# Shaping a minibinder for a CAP domain protein

The target is a CAP domain-containing protein from Actinomycetes, possibly a single domain of it: MVCLINAERARHGLAPLTYNQNLTNAAFQHTDQAVRLKWWGPGKDSHTNPQTGSTPQSRIKAAGYCPNPRSWKVSEITYTGWGGSGTPRAAVNWWVNVSTWGHRQIVLDPSLKEIGRWALGGAADPAGANASGAGTYVVTFGSCQPA

The starting design is a minibinder of 94 residues: MSSSEIVEKIEKELREKFRKLLKEQKKIFDELSSKGLIDEIELSLKATLDDGSTIILYGEISKDGPVSEASTLEGPGNGLRIISIDIEFRYLKK

Predicted starting complex, target first:
Amino acid sequence: MVCLINAERARHGLAPLTYNQNLTNAAFQHTDQAVRLKWWGPGKDSHTNPQTGSTPQSRIKAAGYCPNPRSWKVSEITYTGWGGSGTPRAAVNWWVNVSTWGHRQIVLDPSLKEIGRWALGGAADPAGANASGAGTYVVTFGSCQPA
Amino acid sequence: MSSSEIVEKIEKELREKFRKLLKEQKKIFDELSSKGLIDEIELSLKATLDDGSTIILYGEISKDGPVSEASTLEGPGNGLRIISIDIEFRYLKK
């Protein structure tokens, strides 16, 4: 996942994003809950956990990324798919080339510096609950200006 | 209440409103897509806070594709109130 996104950035002349463990921990918690609870779907909000109320900002903050910033930027992109659409390569192609609204702007944002990611087998959409080849991906991004 | 707690409350309220917009747009999508008029709805909500912080929520509705969303928050993170909201809808035939 990190390598695929950094390859896209390199094709556009952008600096690679640096792996960050705090961003990854936030992505893990969300991905795990998404596959367990399966609340994603067309017209649904994949970013807000319906049981805990957590959001991308609150998960990233709780994971310890950029404590007490002077200024910061945090982004999250999500994907769940199955069959031929359940792979990391399918997710990155979707964000960059197919469903570009918001996704491409975030992946190719020159002001972002750091990346976290998690991948799990299984779908976050009930429609894919019994499908083969299912995968769920959460990528978190950050830039931190400390106080 | 700290400014950090206020921003979190604002974000949760914006996401709740955005979820309602997504539900309304899903109904429109089902109708127009069934008539072959559109293949996708793209929408965004951008809130600007009084400290210059922004929260941008992105949503997309398409038929039988992977489910995928995006979200960004940027700035000092100390805003106390929303000063503007910009909402964009795009109805697309691809």

In the starting model, the binder's third strand pairs with the target strand running from Trp72 to Thr80 and passes the target's His47 and His103. The binder's first helix lies along a target loop containing Pro42 and Asp45, reaching Thr55, Pro56 and Lys61. Side chains from the binder's other strands gather around the target's Trp101.

All structures and outcomes here come from computation, with no affinities measured.

## Variant 1

The first variant changes the binder's glutamate 69 to asparagine, serine 71 to alanine and leucine 73 to isoleucine. Predicted affinity increases.

Glu69 makes its hydrogen bonds to the target only through its backbone. The shorter, neutral Asn69 keeps the strand pairing and also uses its side chain, bonding to the target's Ser46 and the backbone of Lys44. Ala71 rests against target His47 as the serine did, while Ile73 stays on target Gln57 but leaves Trp72.

The asparagine's new bonds are a plausible source of the gain, though its effect is not isolated. All three replacements carry forward into the best design so far.

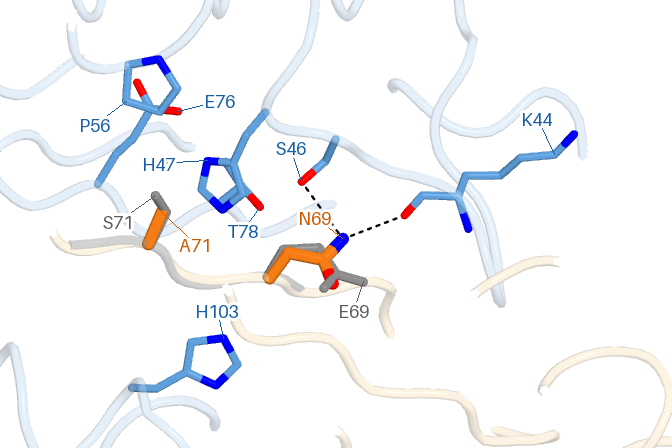
Glutamate 69 to asparagine and serine 71 to alanine, with old side chains in gray, new ones in orange, and target residues including Lys44, Ser46 and His47 in blue. Dashes in these pictures mark polar contacts in a single prediction; only those that persist from model to model count as bonds in the text.

## Variant 2

Next come alanine 71 to lysine, proline 76 to tyrosine and arginine 90 to tryptophan. This variant comes out far behind in the prediction.

Lys71 keeps the strand pairing and extends past target His47 to Pro56, while the binder's Arg15 loses its own contact with that proline. A long, positive side chain may crowd the nearby arginine. The binder's Tyr76 only grazes the target, like the proline before it, and Trp90 takes over the old contact with target Trp101.

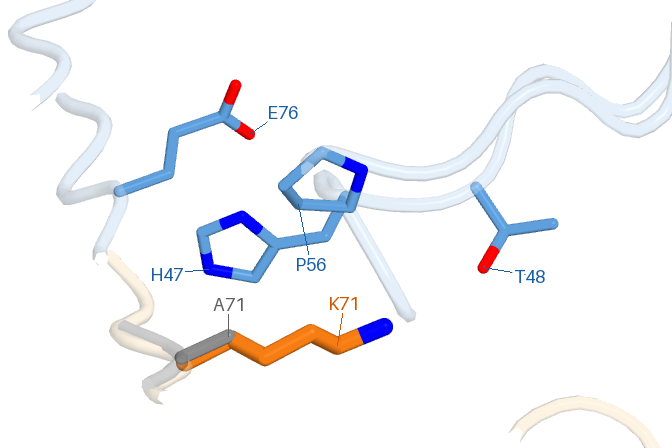
Alanine 71 to lysine, beside target His47, Thr48, Pro56 and Glu76.

## Variant 3

Changing arginine 19 to leucine and glutamate 42 to lysine gives a much poorer predicted binder.

On the binder's helix, Arg19 forms a salt bridge with target Asp45 and a hydrogen bond to Thr48. Leucine can supply neither and settles against target Lys44. Binder position 42 touches target Trp101 with either charge, so the lost arginine interactions are the more visible explanation.

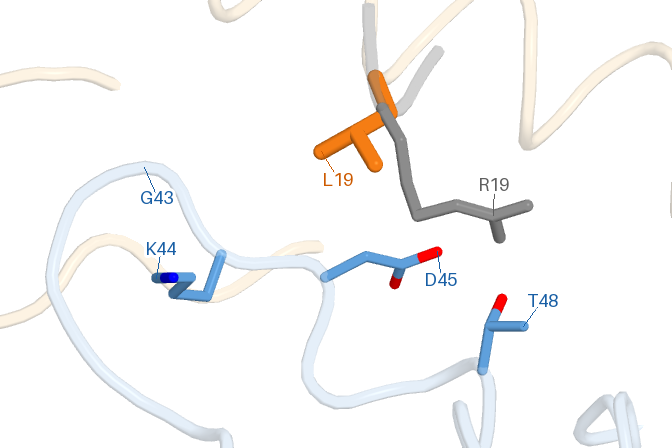
Arginine 19 to leucine, near target Lys44, Asp45 and Thr48.

## Variant 4

This variant takes tyrosine 58 to methionine and asparagine 69 to tyrosine. Predicted affinity decreases sharply.

Met58, on the binder's second strand, still covers target Trp101 and Gly102. Tyr69 reaches the backbone of target Gly41 and Lys44 but gives up the hydrogen bond to Ser46, and the binder's Arg19 loses its bond to target Thr48. The ring may fit this loop less neatly than a small amide does.

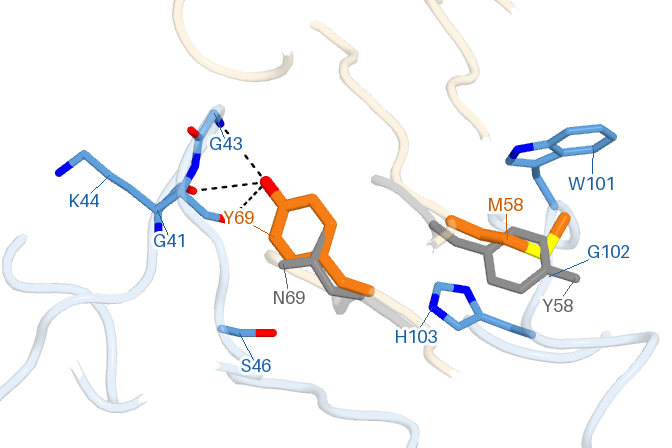
Asparagine 69 to tyrosine and tyrosine 58 to methionine, with target Lys44, Ser46, Trp101 and Gly102.

## Variant 5

Here the replacements are isoleucine 61 to leucine, asparagine 69 to tyrosine and alanine 70 to isoleucine. The prediction puts the result far behind the best design so far.

Tyr69 again lacks the bond to target Ser46. Leu61 touches target Pro42 in place of Gly43. Where Ala70 leans on target His103, Ile70 also reaches Ile77, Gly102 and Ile106. Touching more of the target evidently need not improve a design, perhaps because extra bulk strains the paired strand.

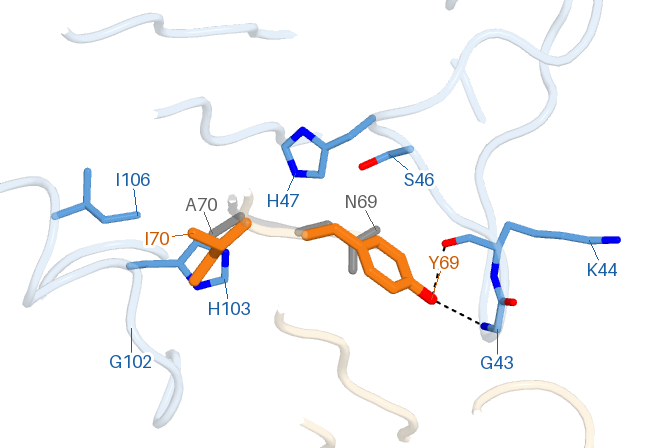
Asparagine 69 to tyrosine and alanine 70 to isoleucine, among target Ser46, His47, His103 and Ile106.

## Variant 6

With lysine 26 changed to tryptophan and glutamate 88 to isoleucine, predicted affinity decreases.

Trp26 keeps the helix's contact with target Pro42 and spreads onto Gly43, which the binder's Ile61 no longer touches. On the fourth strand, Glu88 lies against target Trp101, whereas Ile88 finds no lasting partner. The variant seems to trade one contact for another at the loop while thinning the cover around Trp101.

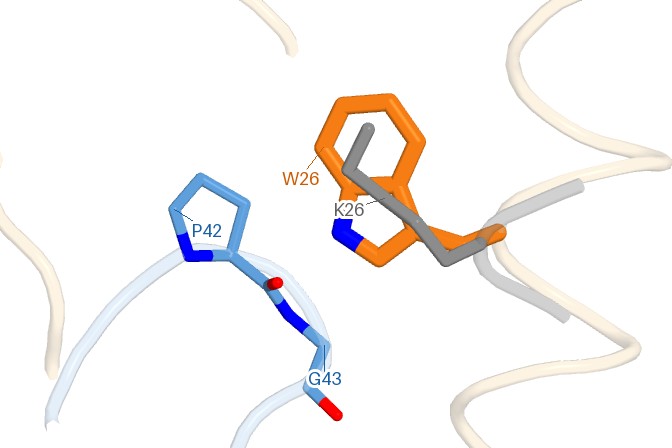
Lysine 26 to tryptophan, next to target Pro42 and Gly43.

## Variant 7

Leucine 43 to alanine is paired with alanine 71 to lysine. The result is a far poorer predicted binder.

Ala43 preserves a backbone hydrogen bond to target Trp101, although shrinking a leucine could loosen the binder's own fold. Lys71 again extends to target Pro56, and this time the binder's Arg19 no longer nestles against target Asp45. Both variants with Lys71 fare badly, which suggests this position suits a small residue.

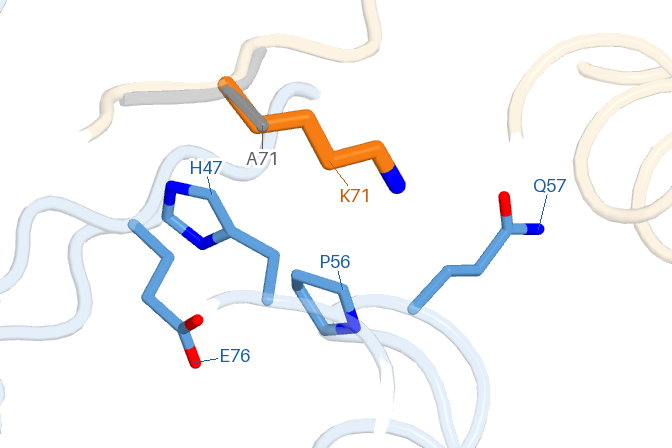
Alanine 71 to lysine, with target His47, Pro56, Gln57 and Glu76.

## Variant 8

This variant combines arginine 15 to valine, leucine 22 to phenylalanine and alanine 70 to isoleucine. It falls far behind in the prediction.

Beforehand, the binder's Arg15 forms a salt bridge with target Asp45 and lies across His47, Thr55 and Pro56. Leu22 meets target Gly43 and Asp45, and Ala70 meets target His103. The variant cannot be placed reliably on the target, so its contacts are unknown. Lost reach at 15 and added bulk at 22 and 70 are all possible causes.

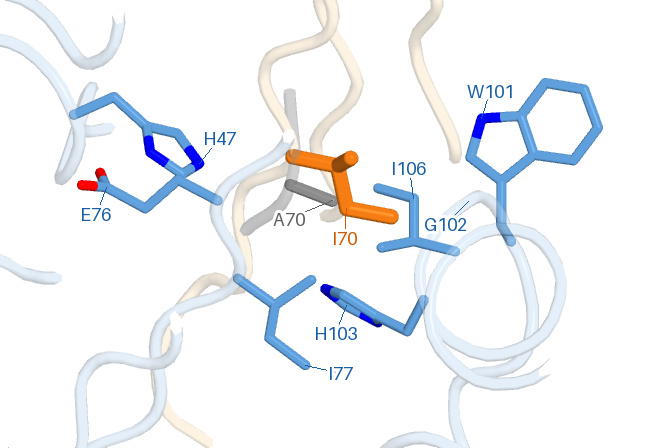
Alanine 70 to isoleucine, with the variant overlaid on the earlier design's pose near target Ile77, His103 and Ile106.

## Variant 9

The replacements are glutamate 11 to glutamine, leucine 22 to tryptophan and serine 68 to glutamate. Predicted affinity drops steeply.

Ser68, in the loop before the binder's third strand, hydrogen bonds to target Trp95, His103 and the backbone of Thr78. Glu68 loses these bonds and only brushes the surface, suggesting a niche sized for a hydroxyl group. Trp22 retains target Gly43 but loses Asp45, while Gln11 preserves the bonds to target Thr55 and Gln57.

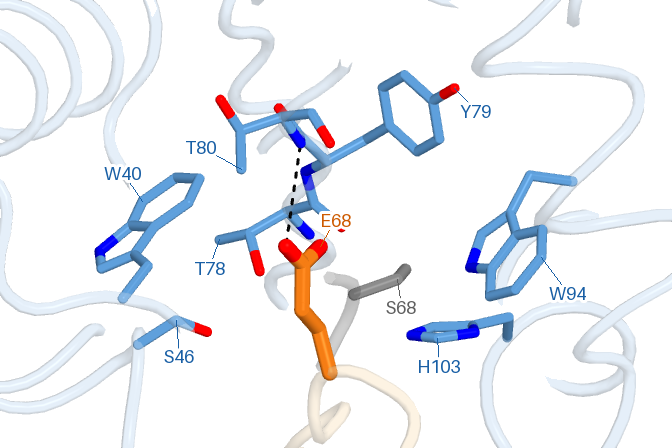
Serine 68 to glutamate, near target Ser46, Thr78, Tyr79 and His103.

## Variant 10

Changing glutamate 8 to serine and valine 67 to aspartate leaves predicted affinity about the same.

Ser8 gives up a salt bridge with target Lys61 and hydrogen bonds to Gln57. Asp67 keeps the valine's backbone pairing with target Thr80 but brings its negative charge close to target Asp125. Either these changes matter little or gains and losses cancel. Neither replacement is kept.

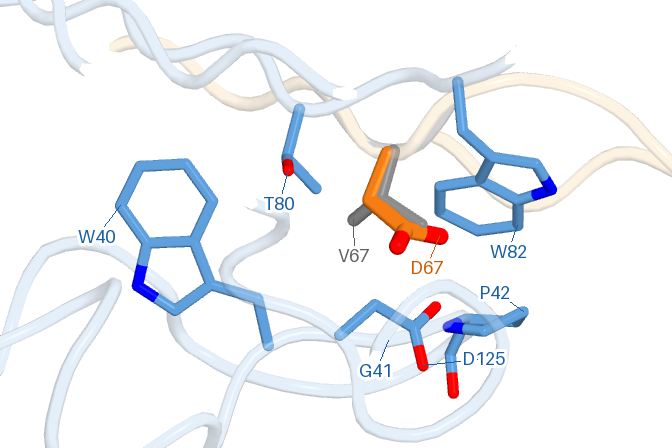
Valine 67 to aspartate, beside target Gly41, Thr80 and Asp125.

## Variant 11

Now glutamate 8 goes to arginine, arginine 15 to lysine and glutamate 74 to histidine. This is a much poorer predicted binder.

Each original residue forms a salt bridge: Glu8 with target Lys61, Arg15 with target Asp45, and Glu74 with target Lys73. No dependable bound arrangement emerges for the variant. Removing acids that face target lysines, and making one of them positive, may spoil the charge match.

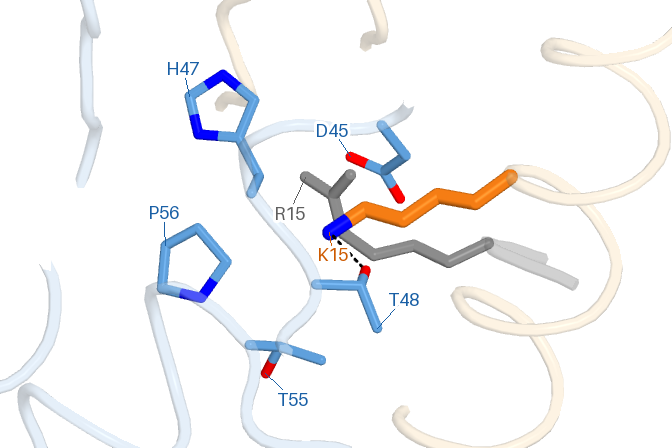
Arginine 15 to lysine, with target Asp45, His47, Thr55 and Pro56.

## Variant 12

This variant changes arginine 15 to tyrosine and serine 44 to alanine. It comes out ahead in the prediction.

Tyr15 gives up the salt bridge to target Asp45, stays on Thr55 and Pro56, and both touches and hydrogen bonds to Gln57. Further along the helix, the binder's Phe18 now meets target Asp45, and Leu22 meets target Lys44. Ala44 sits against target Trp101 as the serine did.

A ring with a polar tip may seat the helix better, and alanine may suit the tryptophan's nonpolar face. Both replacements join the best design so far.

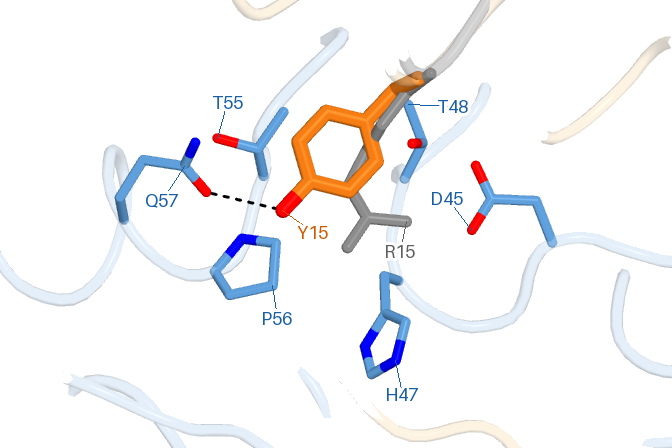
Arginine 15 to tyrosine, with target Asp45, Thr55, Pro56 and Gln57.

## Variant 13

Alanine 70 to arginine comes with isoleucine 73 to threonine, and predicted affinity decreases.

Arg70 reaches beyond target His103 to Ile77, Gly102 and Ile106, and bonds to the backbone of Trp101. Thr73 gains a hydrogen bond to target Gln57 but loses the isoleucine's side-chain contact with Val74. The cost of placing a charge among nonpolar groups, or the lost packing, may outweigh the new bonds.

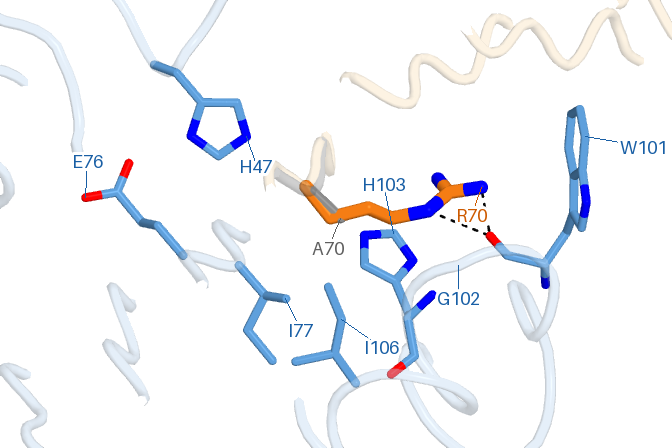
Alanine 70 to arginine, among target Ile77, Trp101, His103 and Ile106.

## Variant 14

Taking phenylalanine 18 to aspartate and alanine 70 to valine puts the design far behind in the prediction.

Phe18 rests on target Asp45, so Asp18 sets one negative charge beside another, a likely source of repulsion. Val70 adds contacts with target Ile77 and Gly102, but the neighboring binder residue Asn69 loses its backbone bond to target His103. Either replacement could contribute.

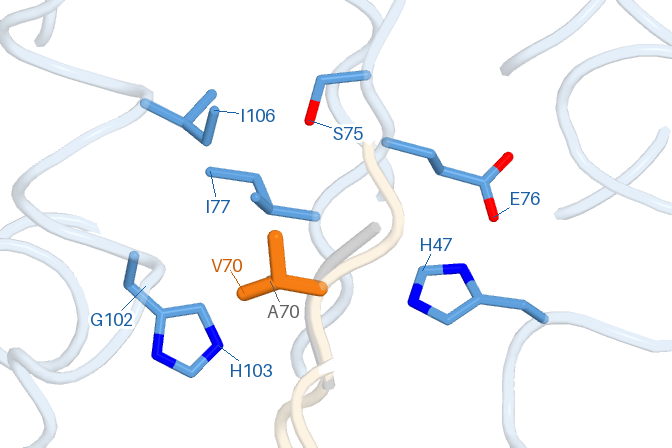
Alanine 70 to valine, near target His47, Ile77, Gly102 and His103.

## Variant 15

Here leucine 22 changes to lysine, glutamate 60 to isoleucine and valine 67 to glutamate. Predicted affinity decreases greatly.

Lys22 bonds to the backbone of target Lys44 but covers less of that loop than leucine does. Ile60 touches target Ser99 and Trp101, yet cannot make the glutamate's hydrogen bond to Ser99. Glu67 retains its backbone pairing while losing side-chain contact with target Trp40 and Thr80. Since variant 10 tolerates an acid at 67, charge there is unlikely to be the whole explanation.

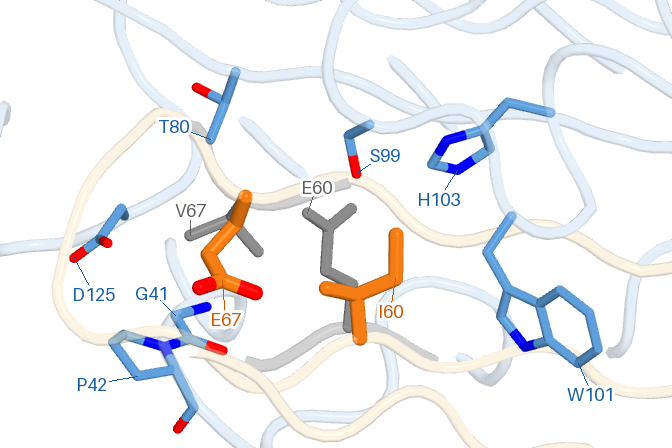
Valine 67 to glutamate and glutamate 60 to isoleucine, with target Gly41, Thr80, Ser99 and Trp101.

## What this target wants

The best design overall is variant 12: MSSSEIVEKIEKELYEKFRKLLKEQKKIFDELSSKGLIDEIELALKATLDDGSTIILYGEISKDGPVSNAATIEGPGNGLRIISIDIEFRYLKK

It carries Asn69, Ala71 and Ile73 from variant 1, together with Tyr15 and Ala44. It is a far better predicted binder than the starting design, and its interface is modelled with confidence.

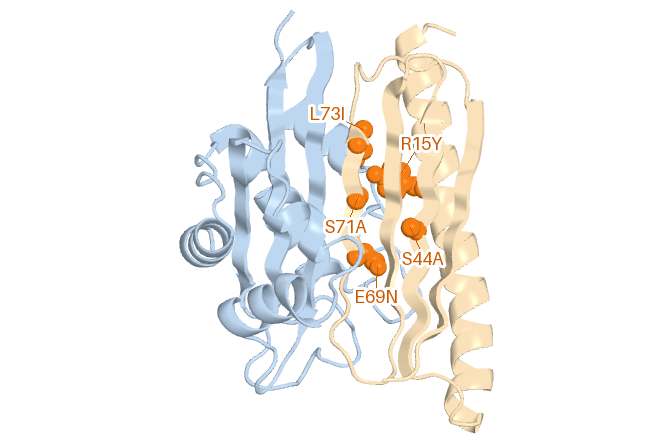
The whole final complex, with the target in pale blue, the binder in pale orange and side chains that differ from the start as orange spheres.

Because every variant combines replacements, preferences at single positions remain inferences. The predictions favor a binder strand that pairs with the target's strand and carries compact side chains. Ser68 and Asn69 provide short-reach hydrogen bonds, alanines at 70 and 71 fit against target His103 and His47, Ile73 adds nonpolar contact, and Glu74 faces target Lys73.

On the binder's helix, they favor tyrosine at 15 over the target's Thr55 to Gln57 stretch. Around target Asp45, they favor arginine at 19, flanked by nonpolar Phe18 and Leu22. The binder's sheet does best keeping Glu42, Ala44, Tyr58, Glu88 and Arg90 around target Trp101, with a hydrogen-bonding residue at 60 for target Ser99.

The predictions argue against larger side chains at binder positions 68 to 71, an acid at 18 beside target Asp45, and losing the charge partners at 19 and 74. At this site, they tend to prefer side chains that preserve the existing hydrogen bonds over ones that simply touch more surface.